Engineer: The target is a cyanobacterial restriction endonuclease domain-containing protein, with this sequence: MQLSATEAQQIALEFLLQDWNIPDAISDWFVVISSRLMGQYWYIVEIGIAGLPDRWYIQVYDTGECDPNYTFVSPIKSTEIDTDLGEFPAIIAEVLSSERNSR

The starting nanobody, numbered sequentially like the target, is: DVQLVESGGGLVQPGGSLRLSCAASESTISDYAIAWYRQGPGEQRELVAVIISAGGTIYADSVKGRFTISRDNAKNMVYLLMSNLRPEDTAVYYCNRNYYDPWGQGTQVTVSS

Analyst: All the structures and outcomes here are computed predictions, not measurements.

Engineer: The first round is I58V, in the binder's CDR2. How does it fare?

Analyst: It is predicted to bind more tightly and becomes the baseline. Valine rests against the same target residues as isoleucine: W29, E87 and F88. Since the partners are unchanged, the shorter side chain may simply fit among them more comfortably.

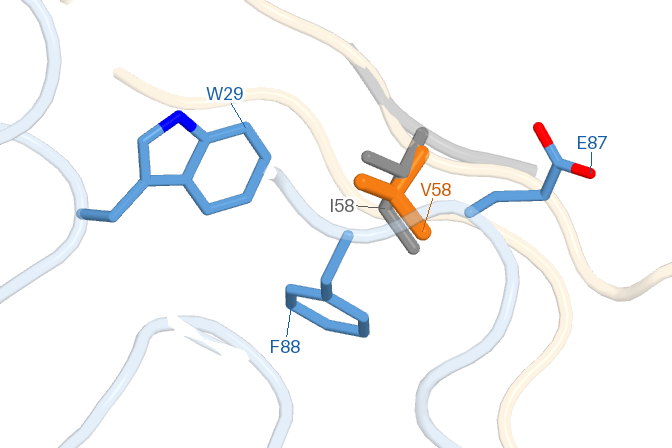
I58V beside target W29, E87 and F88, with the old side chain gray, the new one orange and target residues blue. In every panel, a dashed line is a polar contact in that particular model; only those that persist from model to model count as bonds in the text.

Engineer: What about Y59S in CDR2, together with N98R/Y100R in CDR3?

Analyst: The calculation strongly disfavors them, and no reliable pose emerges. In the baseline, binder Y59 only grazes target E87, N98 lies against target I33, and Y100 packs on target P53 and R55 while hydrogen-bonding to the P53 backbone. New arginines near R55 could be repelled, but no single change can be blamed.

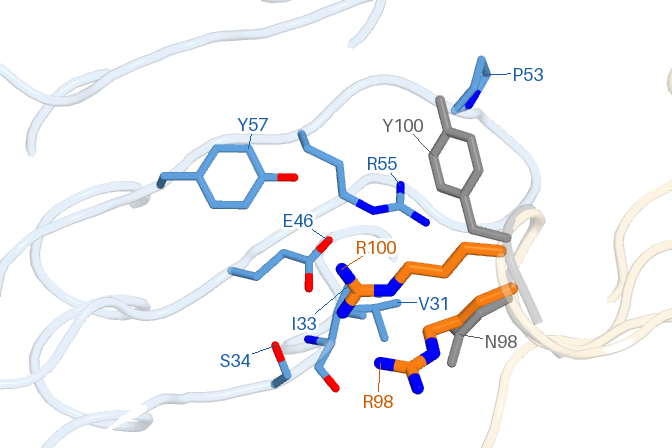
N98R/Y100R laid onto the earlier design's pose, near target I33, P53 and R55.

Engineer: And Y100F alone?

Analyst: The prediction is essentially unchanged, so tyrosine stays. Phenylalanine still packs on target P53, but gives up the backbone hydrogen bond and the contact with target R55. That suggests the ring matters more here than its hydroxyl.

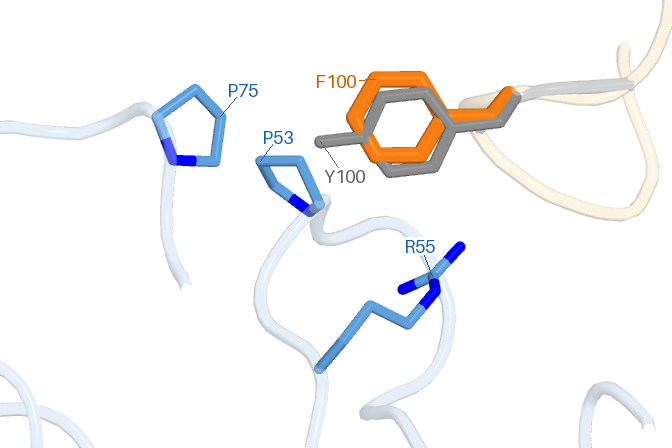
Y100F with target P53, R55 and P75.

Engineer: What does the same substitution do in CDR2, as Y59F?

Analyst: It performs about the same in silico and is not kept. Either ring only brushes target E87, so the hydroxyl probably has little to do at the interface.

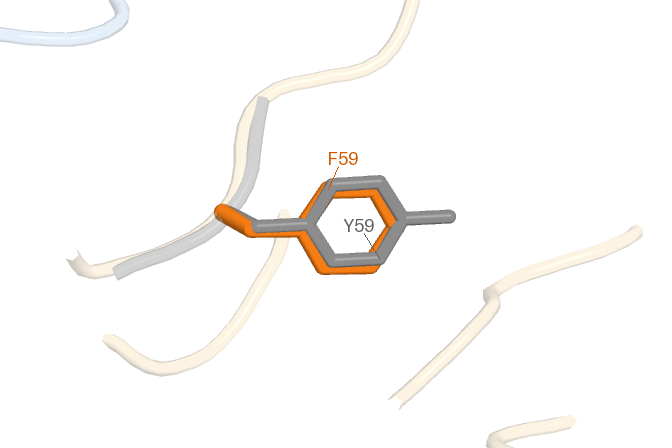
Y59F, with no target residue close enough to be drawn.

Engineer: Next is I52L, also in CDR2.

Analyst: That is predicted to bind much more weakly. Leucine still meets target D28 and W29, but binder A54 loses its packing on D28, and a new hydrogen bond from binder N98 to target R55 does not compensate. Leucine branches farther from the backbone than isoleucine, which may unsettle the loop's fit.

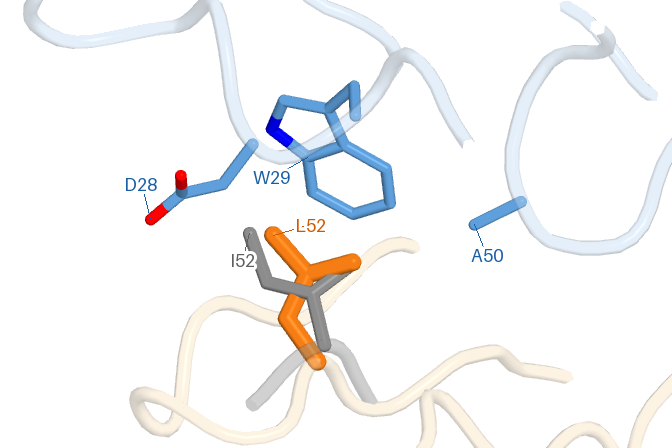
I52L with target D28, W29 and A50.

Engineer: How does Y99I do in CDR3?

Analyst: It underperforms badly in silico, with no dependable placement on the target. Binder Y99 lies against P53 in a target loop. Aromatic rings often stack well on proline, and isoleucine probably cannot supply that flat face.

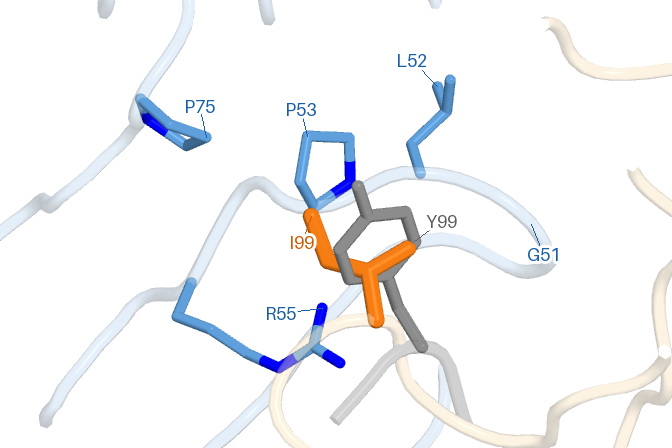
Y99I near target G51, L52 and P53.

Engineer: What happens with A33I, in CDR1?

Analyst: It is heavily disfavored by the calculation, which cannot settle on a pose. The binder's alanine makes only glancing contact with target A50. That need not mean there is room to fill, and isoleucine may crowd the target loop or the binder's own neighboring residues.

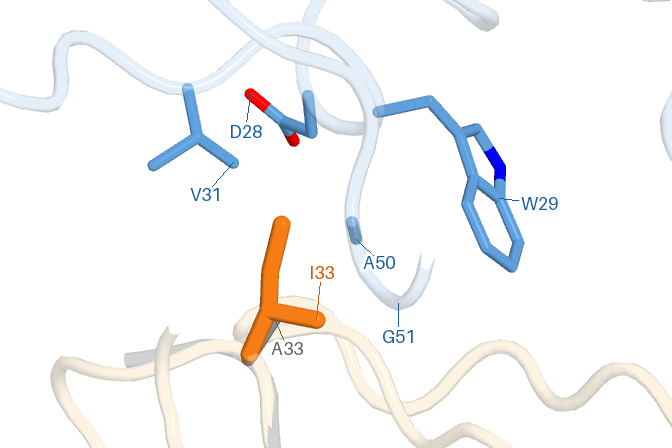
A33I laid onto the earlier design's pose, near target W29, A50 and G51.

Engineer: Back at binder position 52, what about I52V?

Analyst: This one outperforms the baseline in silico and joins V58. Valine keeps the packing on target D28 and W29. Binder S53 gains a hydrogen bond to D28, and binder A54 trades its packing on D28 for a backbone hydrogen bond. Valine branches like isoleucine but is shorter, which plausibly lets the loop settle around the aspartate.

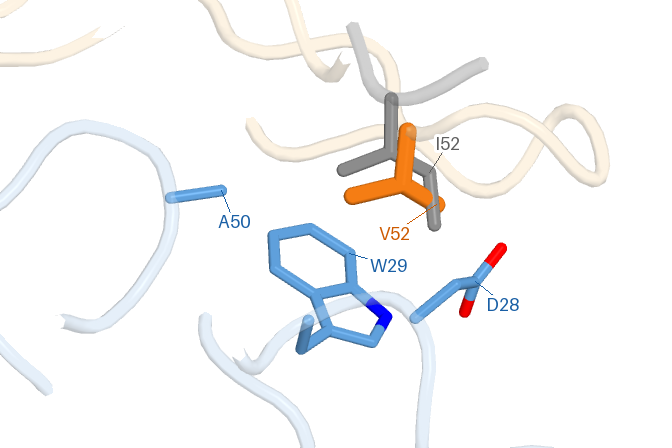
I52V with target D28, W29 and A50.

Engineer: Then N98H, in CDR3?

Analyst: The calculation has no real preference, and asparagine stays. Histidine packs on target I33 just as asparagine does, so the ring appears to be tolerated without adding anything.

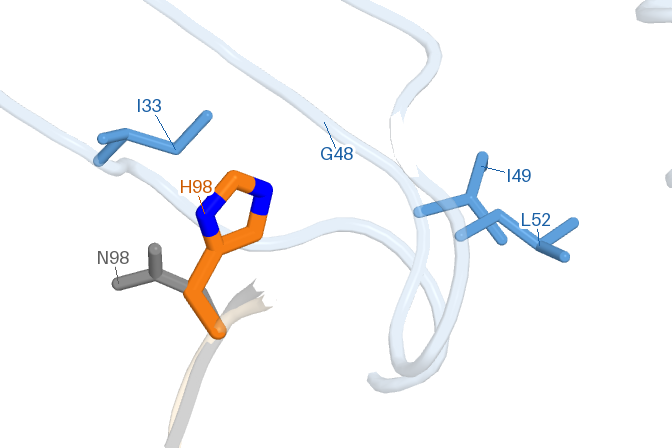
N98H with target I33, G48, I49 and L52.

Engineer: The next round combines A54E in CDR2 with Y99I/Y100N in CDR3.

Analyst: Predicted binding is far weaker, and no trustworthy pose is found. The binder loses the Y99 ring from target L52 and P53, and the Y100 ring from target P53 and R55. Glutamate also brings a negative charge to where the A54 backbone bonds to target D28. Y99I was damaging alone, so the other changes cannot be judged separately.

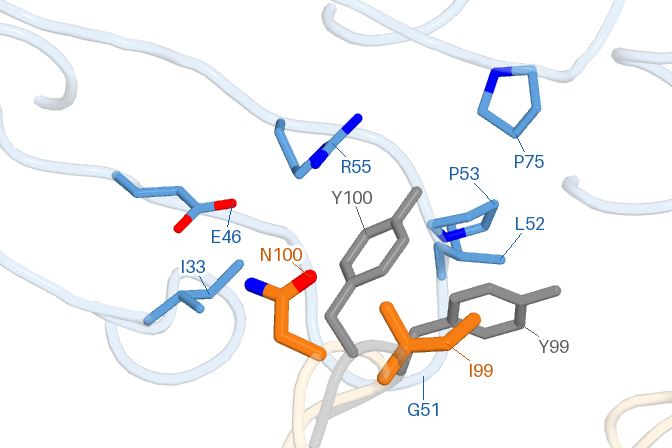
Y99I/Y100N laid onto the earlier design's pose, near target L52, P53 and R55.

Engineer: And Y99I by itself, now that the baseline has V52?

Analyst: Again it is strongly disfavored by the calculation, without a convincing pose. In this baseline, the tyrosine covers target L52 as well as P53. The revised CDR2 apparently cannot make up for losing that ring.

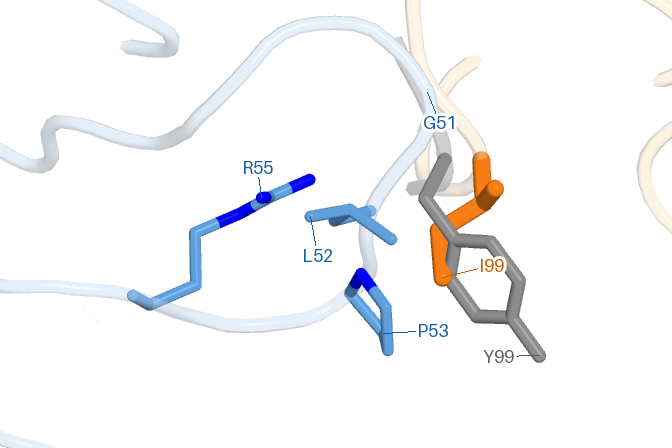
Y99I near target G51, L52, P53 and R55.

Engineer: What about A35N in CDR1, with V58A/Y59H in CDR2?

Analyst: The calculation favors the set, and all three are carried forward. Binder A35 hardly reached target G51, whereas asparagine packs against it and hydrogen-bonds to its backbone, which glycine leaves accessible. Binder A58 retains the contacts with target W29, E87 and F88, and H59 still only skims E87. The new bond is an attractive explanation, but no variant isolates it.

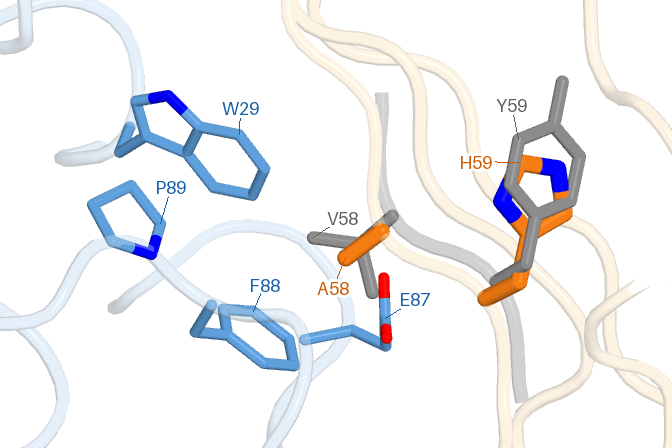
V58A/Y59H with target W29, E87, F88 and P89.

Engineer: How does Y100K compare with that baseline?

Analyst: It is predicted to bind far more weakly. Here binder Y100 packs on target I33, P53 and R55, and hydrogen-bonds to R55 and the P53 backbone. Lysine keeps only I33 and forms a salt bridge with target E46. The pose shifts, costing binder Y37 its packing on target G51 and binder S53 its backbone bond to target D28. The salt bridge seems a poor trade for a ring that helps position the whole binder.

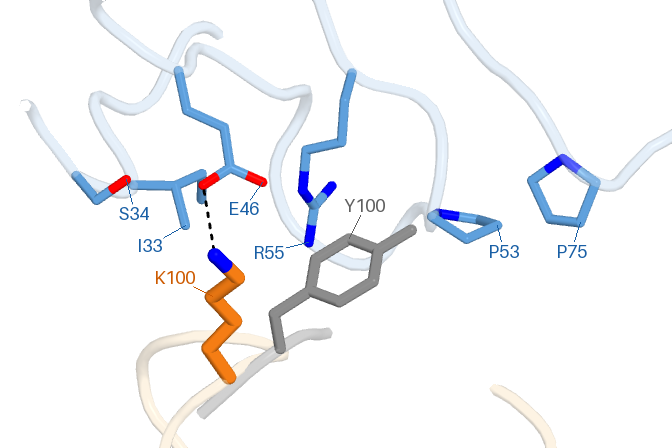
Y100K with target I33, E46, P53 and R55.

Engineer: Next come S53N/H59K in CDR2 and Y99V in CDR3.

Analyst: Together they underperform by a wide margin in silico. Binder N53 keeps the backbone bond to target D28, but packing replaces serine's side-chain bond. Binder K59 remains marginal to target E87. V99 scarcely reaches target L52 and P53, and binder Y37 stops packing on target G51. Losing the Y99 ring fits the earlier rounds, though its share is not isolated.

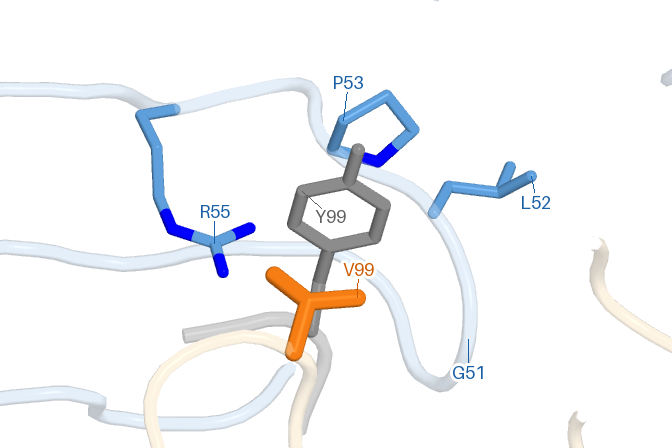
Y99V near target G51, L52, P53 and R55.

Engineer: What does V52R do in CDR2?

Analyst: The calculation disfavors it sharply and finds no credible pose. Arginine could in principle pair with target D28, but it replaces a compact valine nestled against D28 and W29. As with leucine, the likely problem is shape, now compounded by a charge that is costly to bury.

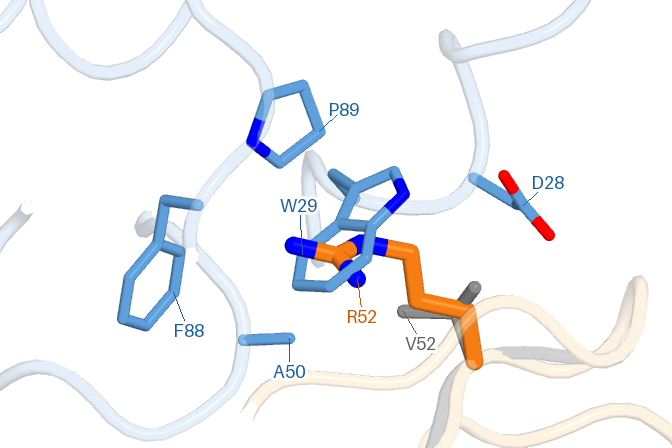
V52R laid onto the earlier design's pose, near target D28, W29 and A50.

Engineer: And G56R, in the same loop?

Analyst: It is predicted to bind more weakly, so glycine stays. Glycine has little contact with target W29, while arginine packs on it and hydrogen-bonds to the backbone of target A25. However, binder S53 loses its backbone bond to target D28. Glycine may allow a turn that keeps the loop aligned on that aspartate.

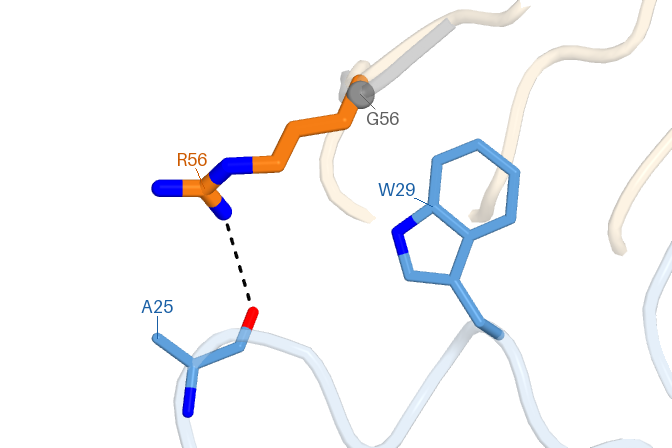
G56R with target A25 and W29.

Engineer: Which design comes out best overall?

Analyst: The one carrying A35N/I52V/I58A/Y59H relative to the start. It is predicted to bind much more tightly than the starting nanobody, with a confidently modelled interface. Its sequence is: DVQLVESGGGLVQPGGSLRLSCAASESTISDYAINWYRQGPGEQRELVAVIVSAGGTAHADSVKGRFTISRDNAKNMVYLLMSNLRPEDTAVYYCNRNYYDPWGQGTQVTVSS

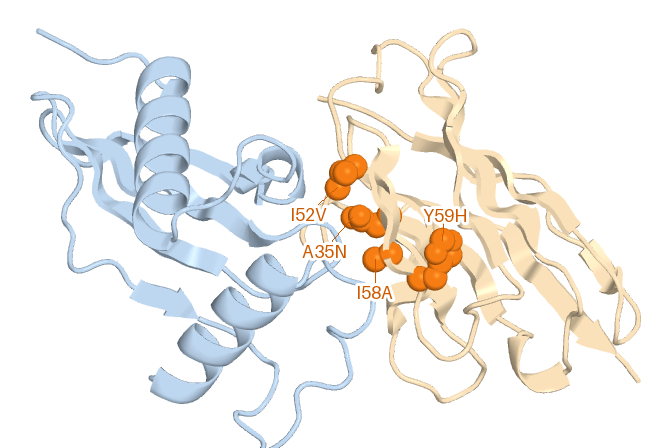
The final complex, with the target pale blue, the binder pale orange and the side chains of A35N/I52V/I58A/Y59H as orange spheres.

Engineer: So what does this target want from a binder?

Analyst: Around the target's helical D28 and W29, the predictions favor a compact CDR2. Binder V50 and V52 provide packing, S53 and the A54 backbone hydrogen-bond to D28, and glycine is preferred to arginine at 56. A small nonpolar residue at binder position 58 suits target W29, E87 and F88.

At target G51, the favored design offers backbone hydrogen bonds from binder N35 and framework Y37. Framework L47 packs on target G51 and F88, and K64 forms a salt bridge with target E87, although binder D61 puts a like charge nearby. None of these framework positions was varied.

Around target P53, the predictions favor aromatic rings: tyrosine at binder position 99, and tyrosine or phenylalanine at 100. Binder positions 59 and 98 tolerate conservative substitutions. The calculations argue against removing those CDR3 rings, placing leucine or arginine at binder position 52, or enlarging binder A33 to isoleucine. They also caution against gaining a new polar contact at the expense of the existing hold on target D28, G51 and P53.